Interviewer: The target is the PX domain-containing protein from Aphanomyces, possibly one domain of it. Its sequence is: MSSACGGSSSTACILRDIHAEVVDVHVASSTSPVYVVLVLPKVGPFVQALGTLPSHTVARTYSEWRQLYKTLLNVSNSTRRTACTCVLGSCPFWTMHLIVQSIPFPRKELFRWRRSPDLLQARKRALAHFVTTVVAKLQIYRPEIFDSSRTFSASSASNQSCCRFLRTLETFLGLDDDAIVRQFTSVSHKSRLQLTLEGWHSHRRNLFCLSASA
The starting binder, a 67-residue minibinder, is: GFTKKDRKLILKALKKMLKKAEENGWKYKPTRKLPDGTEIPTKDPENAKKKLKEAIKRYEEAEKADQ

Co-folded model of the target and the binder:
Amino acid sequence: MSSACGGSSSTACILRDIHAEVVDVHVASSTSPVYVVLVLPKVGPFVQALGTLPSHTVARTYSEWRQLYKTLLNVSNSTRRTACTCVLGSCPFWTMHLIVQSIPFPRKELFRWRRSPDLLQARKRALAHFVTTVVAKLQIYRPEIFDSSRTFSASSASNQSCCRFLRTLETFLGLDDDAIVRQFTSVSHKSRLQLTLEGWHSHRRNLFCLSASA
Amino acid sequence: GFTKKDRKLILKALKKMLKKAEENGWKYKPTRKLPDGTEIPTKDPENAKKKLKEAIKRYEEAEKADQ
Repeated sequence: MSSACGGSSSTACILRDIHAEVVDVHVASSTSPVYVVLVLPKVGPFVQALGTLPSHTVARTYSEWRQLYKTLLNVSNSTRRTACTCVLGSCPFWTMHLIVQSIPFPRKELFRWRRSPDLLQARKRALAHFVTTVVAKLQIYRPEIFDSSRTFSASSASNQSCCRFLRTLETFLGLDDDAIVRQFTSVSHKSRLQLTLEGWHSHRRNLFCLSASA
Repeated sequence: GFTKKDRKLILKALKKMLKKAEENGWKYKPTRKLPDGTEIPTKDPENAKKKLKEAIKRYEEAEKADQ
């Protein structure tokens, strides 16, 4: 049987329970603009009302965002690279490929436009939409999928820490820092207990989207 | 939950997988998963086809219900 959930697999679990948004863009005279991503625990109203939630920020340039976009598309494209980024080759995130591709992503612009205030604000909004949407859609997947890295691995005797899709997103959001993950995991545990009591069946229904109205 | 557009894109991916599997067999992957955790057992081609066609049918039915 698999060992207790711990180490590397805990980072995959935390993506289920976060919200990410772009809250700012910083411009320095000699560097590329950086977009500030705020990462918060996604918690129920009761835990949110307690008022002591951790938060975390990372700063990413447009080039880093573009690399994220390209990498997510590459690792989810079942025909281009190693087909699987998960332990034992079982990865559901191949179904994310066309979804990620369908999310508007801001195009690379000519050099002379990089500091235009209108361009910066338009990119900030587009990148916010992109990351928020990717995280939200990822969270529709059944929670047990995120636990696949805890199953016995035939390679190197370690549980594979994360699938590449999840690890790419975790690294981009700065969720590879053990201290940050511990803080978020504690809050997420409280929120998951609340969710388990209230709406497990509703969560399952959302994977099929049969109850959602347009 | 998944939007109507998302479900159409997942359905497209499922059909693509079926087409490629029929052209090339199930050589690449021992198992594939769907967002709901259902496994496509690619090492058993007939069972894999059955499971994949069942998933396609579910998504097609959801698409009709969306209209």

Designer: Everything we discuss here, structures and outcomes alike, is computed by a structure prediction model; no experiment has tested any of it.

Interviewer: The first mutant carries two substitutions on the binder's first helix, Asp6→Val and Arg7→Phe. How does it fare?

Designer: Its predicted affinity is far lower, so the starting design stays the current lead. There, Asp6 forms a salt bridge with the target's Lys137 and also touches Ile99, while the Arg7 side chain hydrogen-bonds to the backbone of target Cys209. With both replaced, the model no longer settles on a reliable placement. Neither new side chain can carry a charge, so losing the salt bridge probably hurts, though the pair can't be separated.

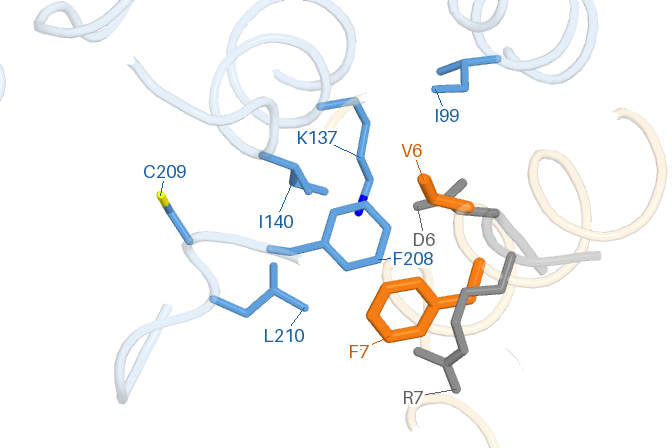
Asp6→Val and Arg7→Phe near target residues Ile99, Lys137 and Cys209, with the old side chains in gray, the new ones in orange and the target in blue. These views use one predicted model apiece and draw its polar contacts as dashes; the discussion ignores those that don't recur across predictions.

Interviewer: Next come four substitutions: Gly1→Gln at the N-terminus, Lys29→Tyr in a loop, Arg32→Ala on the first strand and Pro35→Leu in the loop after it.

Designer: This mutant is expected to be a much weaker binder, and the lead is unchanged. In the lead, Arg32 lies against target Trp94. Pro35 sits on Thr95 and Tyr141, and its backbone hydrogen-bonds with the backbone of Arg142. Gly1 makes only marginal contact and Lys29 none that lasts. The mutant's binding position can't be trusted, so its new contacts are unknown. Alanine is too short to replace arginine's reach over Trp94, which may be part of the problem.

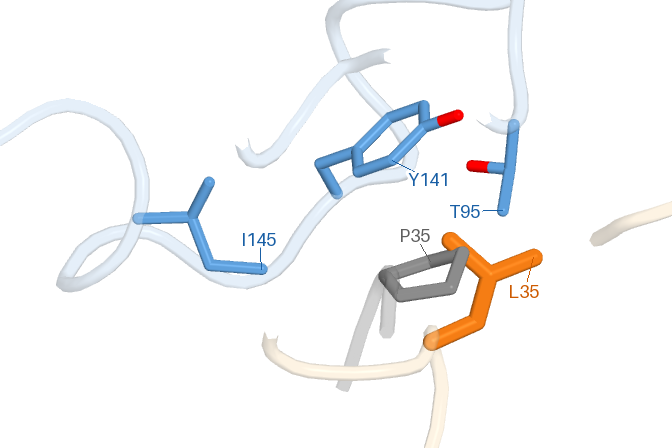
Pro35→Leu beside target residues Thr95, Tyr141 and Ile145.

Interviewer: What about Phe2→Arg in the N-terminal loop together with Ala13→Ser on the first helix?

Designer: Predicted affinity drops a long way, and the lead stands. Phe2 nestles among the target's Ile99, Ile140 and Tyr141, and Ala13 rests on Trp94. No dependable pose remains after the change. Arginine puts a positive charge where a greasy aromatic ring was, near Lys137 as well, which is a plausible reason for the loss. Serine's share remains unknown.

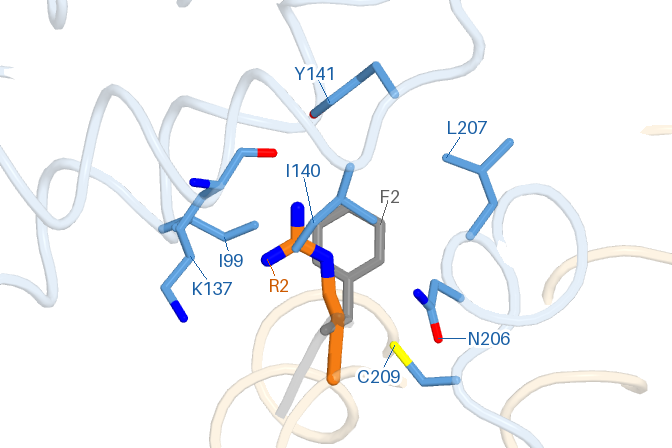
Phe2→Arg laid onto the earlier design's pose, near target residues Ile99, Lys137, Ile140 and Tyr141.

Interviewer: Now a gentler-looking set: Phe2→Tyr, Leu9→Met and Ile10→Val, plus Gly37→Glu on the second strand.

Designer: Gentle or not, it is expected to bind far more weakly, so nothing carries forward. Phe2 has the contacts I just described, Leu9 covers Leu98 and Ile99, and Ile10 also meets Ile99. Gly37 only grazes Arg142 and Ile145. The model finds no convincing arrangement for the mutant. Three of the four swaps keep a largely nonpolar side chain, so the contacts don't explain the size of the fall.

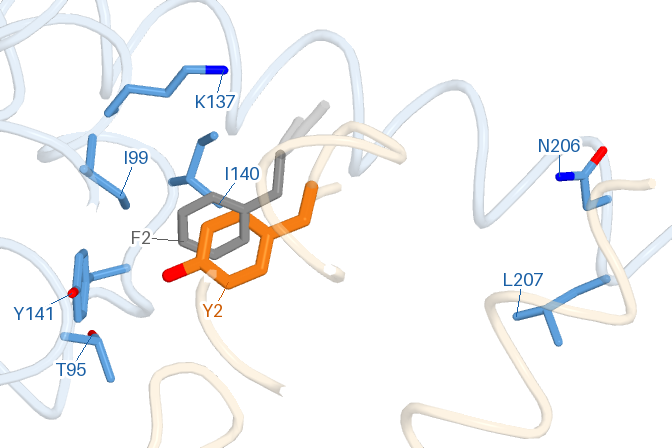
Phe2→Tyr with target residues Ile99, Ile140 and Tyr141 nearby.

Interviewer: Then Leu14→Phe on the first helix, paired with Pro35→Lys.

Designer: A much weaker binder is the expectation here too, and the lead is kept. Leu14 packs against Trp94, while Pro35 has its contacts with Thr95 and Tyr141 and its backbone bond with Arg142. Both sets become uncertain. Lysine brings a positive charge close to Arg142, which may be unwelcome, but the larger ring at position 14 could be just as responsible.

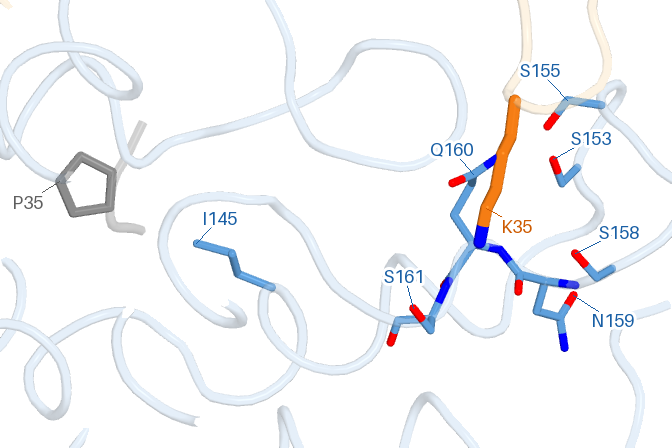
Pro35→Lys laid onto the earlier design's pose, with target residues Ile145, Ser153 and Gln160 among those drawn.

Interviewer: Suppose the loop changes at two neighboring positions, Pro35→Met and Asp36→Tyr?

Designer: Predicted affinity is far lower again; the current lead survives. Asp36 has only a glancing contact with target Arg142, so Pro35 is the busier of the two. Methionine is nonpolar but flexible, and the loop may need proline's rigidity to hold its place. That is an inference, since Asp36 loses its negative charge beside Arg142 at the same time and the mutant's pose is unreliable.

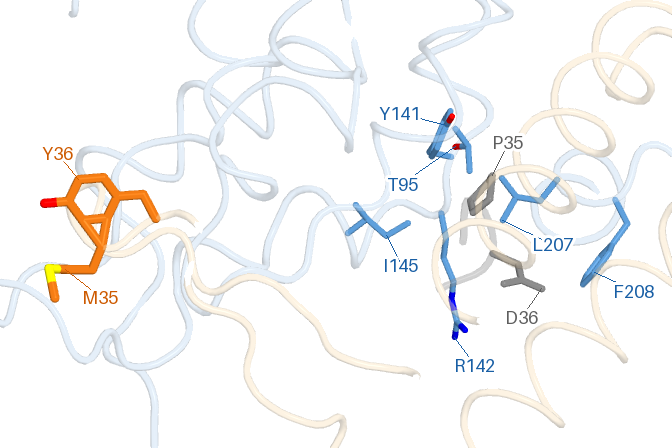
Pro35→Met and Asp36→Tyr laid onto the earlier design's pose, near target residues Thr95, Tyr141 and Arg142.

Interviewer: The next mutant has Thr3→Ser, Asp6→Glu, Thr31→Ile and Pro35→Asp.

Designer: It is expected to be a far weaker binder, and the lead doesn't move. Thr3 brushes Lys137, and Thr31 lightly touches Gly89 and Ser90. The weightier contacts belong to Asp6, with its salt bridge to Lys137, and to Pro35. Glutamate keeps the negative charge, yet the prediction still falls apart. Aspartate replaces a nonpolar proline with a charged group, a possible cause, but four simultaneous changes leave the blame unassigned.

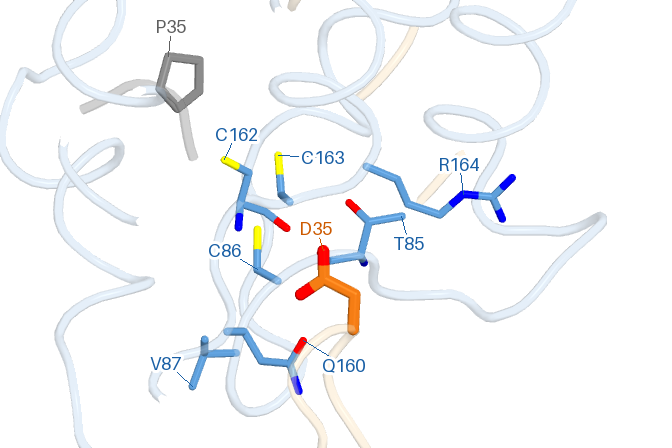
Pro35→Asp laid onto the earlier design's pose, with target residues Thr85, Val87 and Gln160 among those shown.

Interviewer: Phe2→Tyr returns, this time with Arg7→Val.

Designer: Predicted affinity again falls steeply, leaving the lead in place. Tyrosine keeps the aromatic ring but adds a polar hydroxyl in the neighborhood of Ile99 and Ile140. Valine cannot reproduce Arg7's side-chain hydrogen bond to the Cys209 backbone, which may contribute. With no trustworthy pose, the two effects can't be told apart.

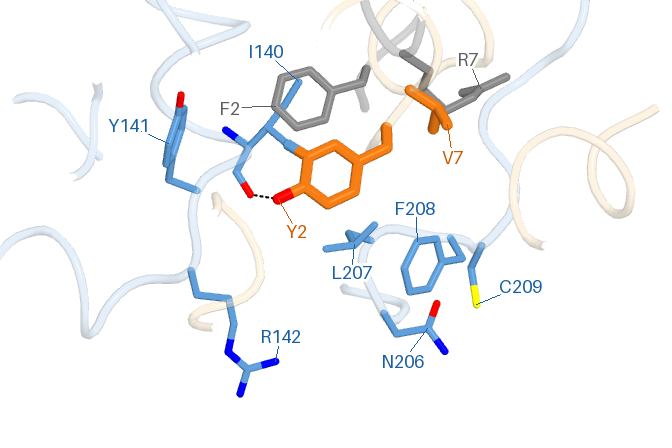
Phe2→Tyr and Arg7→Val near target residues Ile140, Tyr141 and Cys209.

Interviewer: Four more at once: Asp6→Ala and Leu9→Val on the helix, Arg32→Tyr and Leu34→Met on the first strand.

Designer: A much weaker binder is predicted, and the lead remains. All four positions make contact in the lead: Asp6 with Lys137 and Ile99, Leu9 with Leu98 and Ile99, and both Arg32 and Leu34 with Trp94. The mutant has no well-defined interface to compare. Alanine cannot form the salt bridge, which probably matters, though the other three changes may add to the damage.

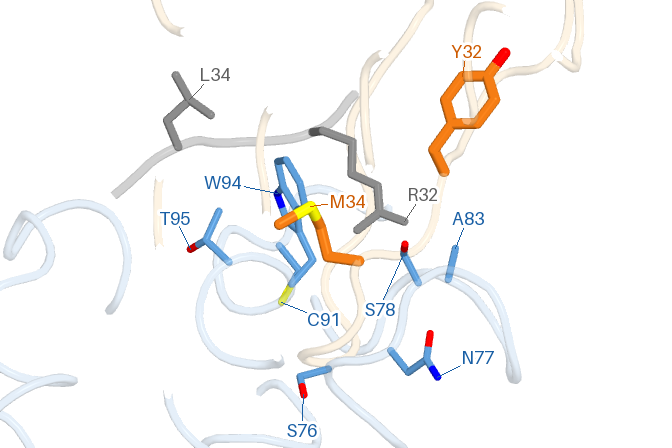
Arg32→Tyr and Leu34→Met laid onto the earlier design's pose, around target residues Ser78, Trp94 and Thr95.

Interviewer: And the strand alone, with Arg32→Asn and Leu34→Phe?

Designer: It is expected to bind far less well, so the lead is unaltered. Both original side chains lie against Trp94, and neither replacement gets a believable placement. Asparagine is shorter than arginine and uncharged, so it probably covers less of the tryptophan. Whether phenylalanine helps or harms is hidden by the pairing.

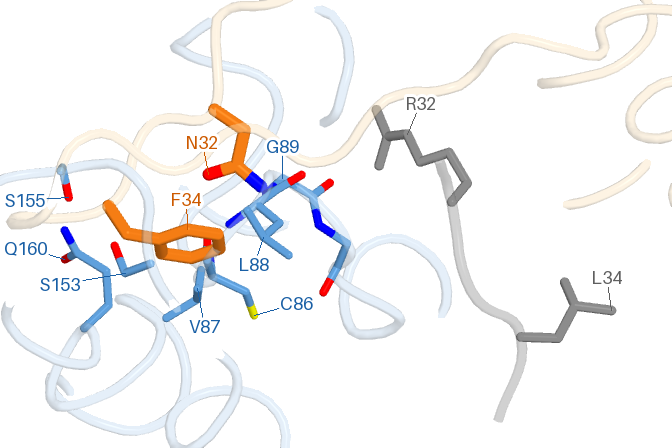
Arg32→Asn and Leu34→Phe laid onto the earlier design's pose, with target residues Leu88, Gly89 and Ser90 among those drawn.

Interviewer: Next, Gly1→Ala, Ile10→Ala, and two on the second helix, Arg58→Lys and Tyr59→Ile.

Designer: Predicted affinity is much lower, and the lead holds. Arg58 and Tyr59 have no lasting contact with the target, and Gly1 has only slight ones. Ile10 is the clear interface residue, sitting on Ile99. Alanine offers less nonpolar surface there, a likely weakness, but the confident pose is gone and the second-helix changes could also affect the binder itself.

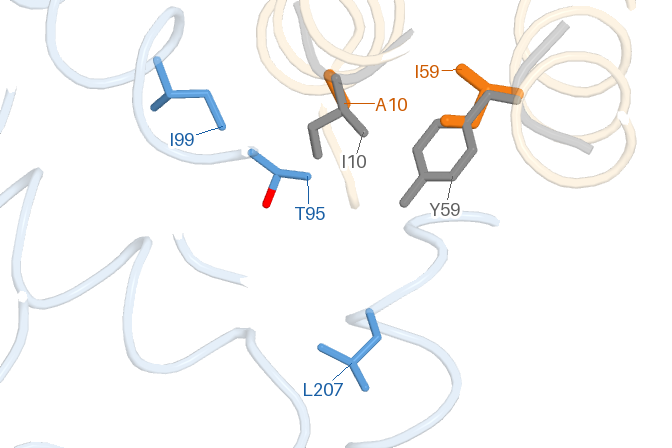
Ile10→Ala and Tyr59→Ile laid onto the earlier design's pose, near target residues Thr95, Ile99 and Leu207.

Interviewer: Asp6→Ile with Leu34→Arg?

Designer: The expectation is a far weaker binder, and the lead stays put. Isoleucine might suit Ile99, but it gives Lys137 no opposite charge to pair with. Meanwhile arginine replaces the nonpolar Leu34 against Trp94. The model can't place this mutant dependably, and either change could be the main fault.

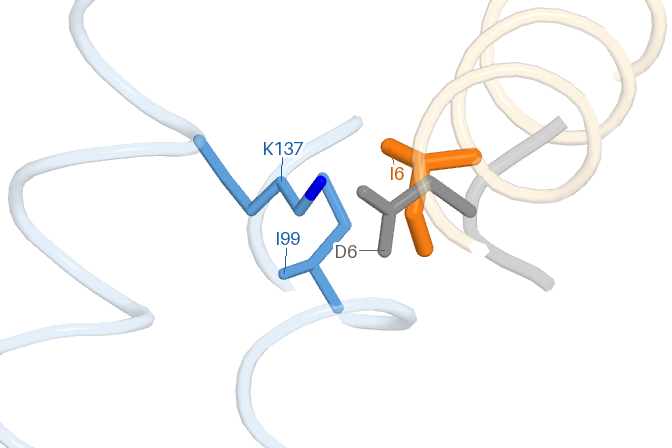
Asp6→Ile beside target residues Ile99 and Lys137.

Interviewer: Back to the first strand, with Arg32→Lys and Lys33→Ser.

Designer: Predicted affinity is higher, and this mutant becomes the current lead. Lys32 still lies on Trp94 and gains a hydrogen bond to Ser78. Position 33 gives up its contact with Ser90 but keeps Pro92, and its backbone still hydrogen-bonds to Trp94. The binder also shifts: Gly1's backbone bonds to Lys137 and Pro30 meets Ser90, while Leu9 and Ile10 leave Ile99 and Lys12 leaves Leu98. Lysine preserves the length and charge at position 32, which may be why this swap is tolerated.

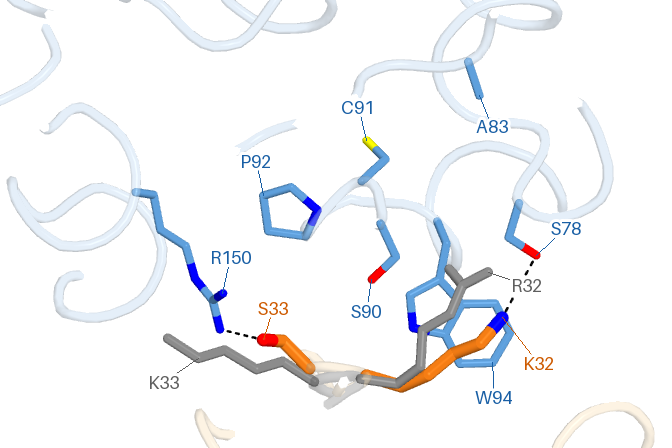
Arg32→Lys and Lys33→Ser near target residues Ser78, Ser90, Pro92 and Trp94.

Interviewer: On that new lead, the mutant is Asp6→Asn, Leu9→Ala, Arg58→Lys and Asp66→Glu.

Designer: It is expected to be a much weaker binder, so the new lead is retained. Asp6 still has its salt bridge with Lys137, and Leu9 now touches only Leu98. Arg58 and Asp66 are away from the target. Asparagine is close to aspartate in size but uncharged, so the lost charge pairing is a reasonable suspect. Alanine's smaller surface is another, and no reliable pose helps us choose.

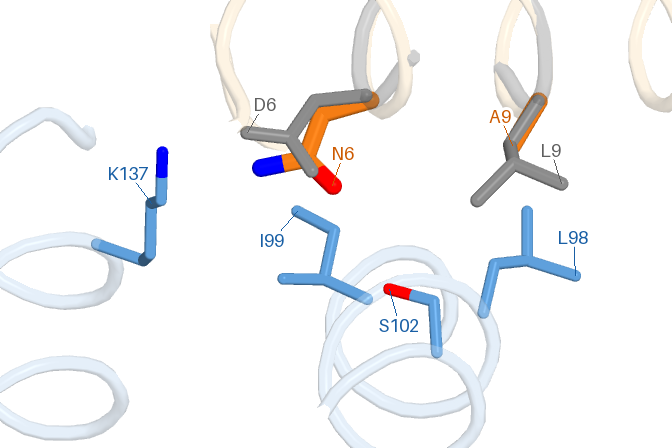
Asp6→Asn and Leu9→Ala laid onto the earlier design's pose, with target residues Leu98, Ile99 and Lys137.

Interviewer: The last mutant combines Lys27→Glu, Lys29→Phe, Thr31→Ser and Ser33→Val.

Designer: It is expected to be a stronger binder, and it takes over as the lead. Val33 keeps Pro92 and the backbone bond to Trp94, and adds contact with Ile145. Ser31 loses Thr31's contact with Leu88 but keeps the backbone bond to Ser90. Residues 27 and 29 have no steady contact before or after. The pose shifts again: Leu9 and Ile10 regain Ile99, and Lys12 regains Leu98, while the Gly1 bond to Lys137 and the Lys32 bond to Ser78 disappear. Valine's nonpolar surface plausibly suits Pro92 and Ile145, but the gain belongs to the whole set.

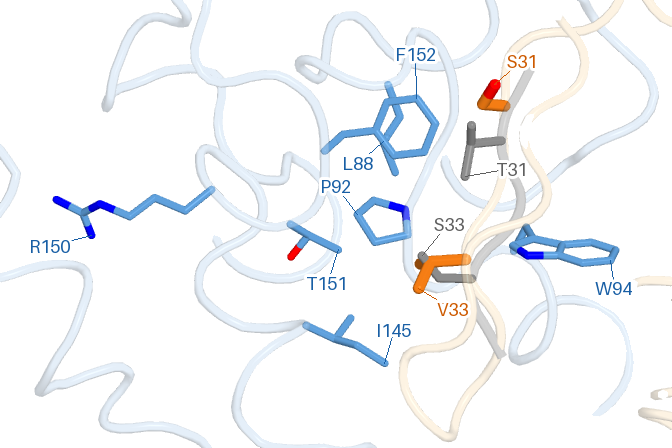
Thr31→Ser and Ser33→Val near target residues Leu88, Pro92, Trp94 and Ile145.

Interviewer: So which design finishes best?

Designer: That last mutant. Its predicted affinity is far higher than the starting design's, and its modelled interface is confident. It differs from the start at positions 27, 29, 31, 32 and 33.
Final sequence: GFTKKDRKLILKALKKMLKKAEENGWEYFPSKVLPDGTEIPTKDPENAKKKLKEAIKRYEEAEKADQ

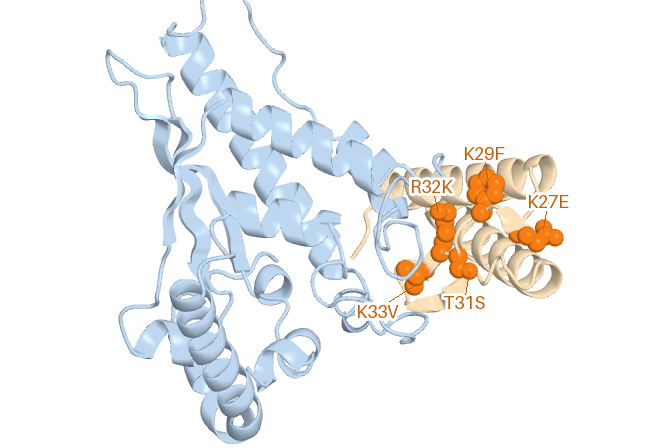
The whole final complex, with the target in pale blue, the binder in pale orange and the side chains that differ from the start as orange spheres.

Interviewer: What does this target want from a binder?

Designer: The predictions favor a nonpolar first helix with one well-placed negative charge. Leu9 and Ile10 cover Ile99, with Leu9 also on Leu98, and Leu14 and Met17 cover Trp94. Asp6 pairs with Lys137; every mutant that changes it fares far worse, even with glutamate, so aspartate is the safe choice. At position 2, keep phenylalanine: arginine and tyrosine both appear only in much weaker mutants.

On the strand, position 32 favors a long, positively charged side chain against Trp94. Lysine appears in a stronger mutant, whereas alanine, tyrosine and asparagine appear only in weaker ones. Position 33 accepts serine and then valine, with valine adding nonpolar contact near Pro92 and Ile145. Pro35 is best left alone, since leucine, lysine, methionine and aspartate all coincide with steep losses.

Avoid removing the charge at Asp6, trimming the nonpolar helix face or disturbing Pro35. These remain cautious lessons: every mutant combines several substitutions, so no single one is proven decisive, even within the predictions.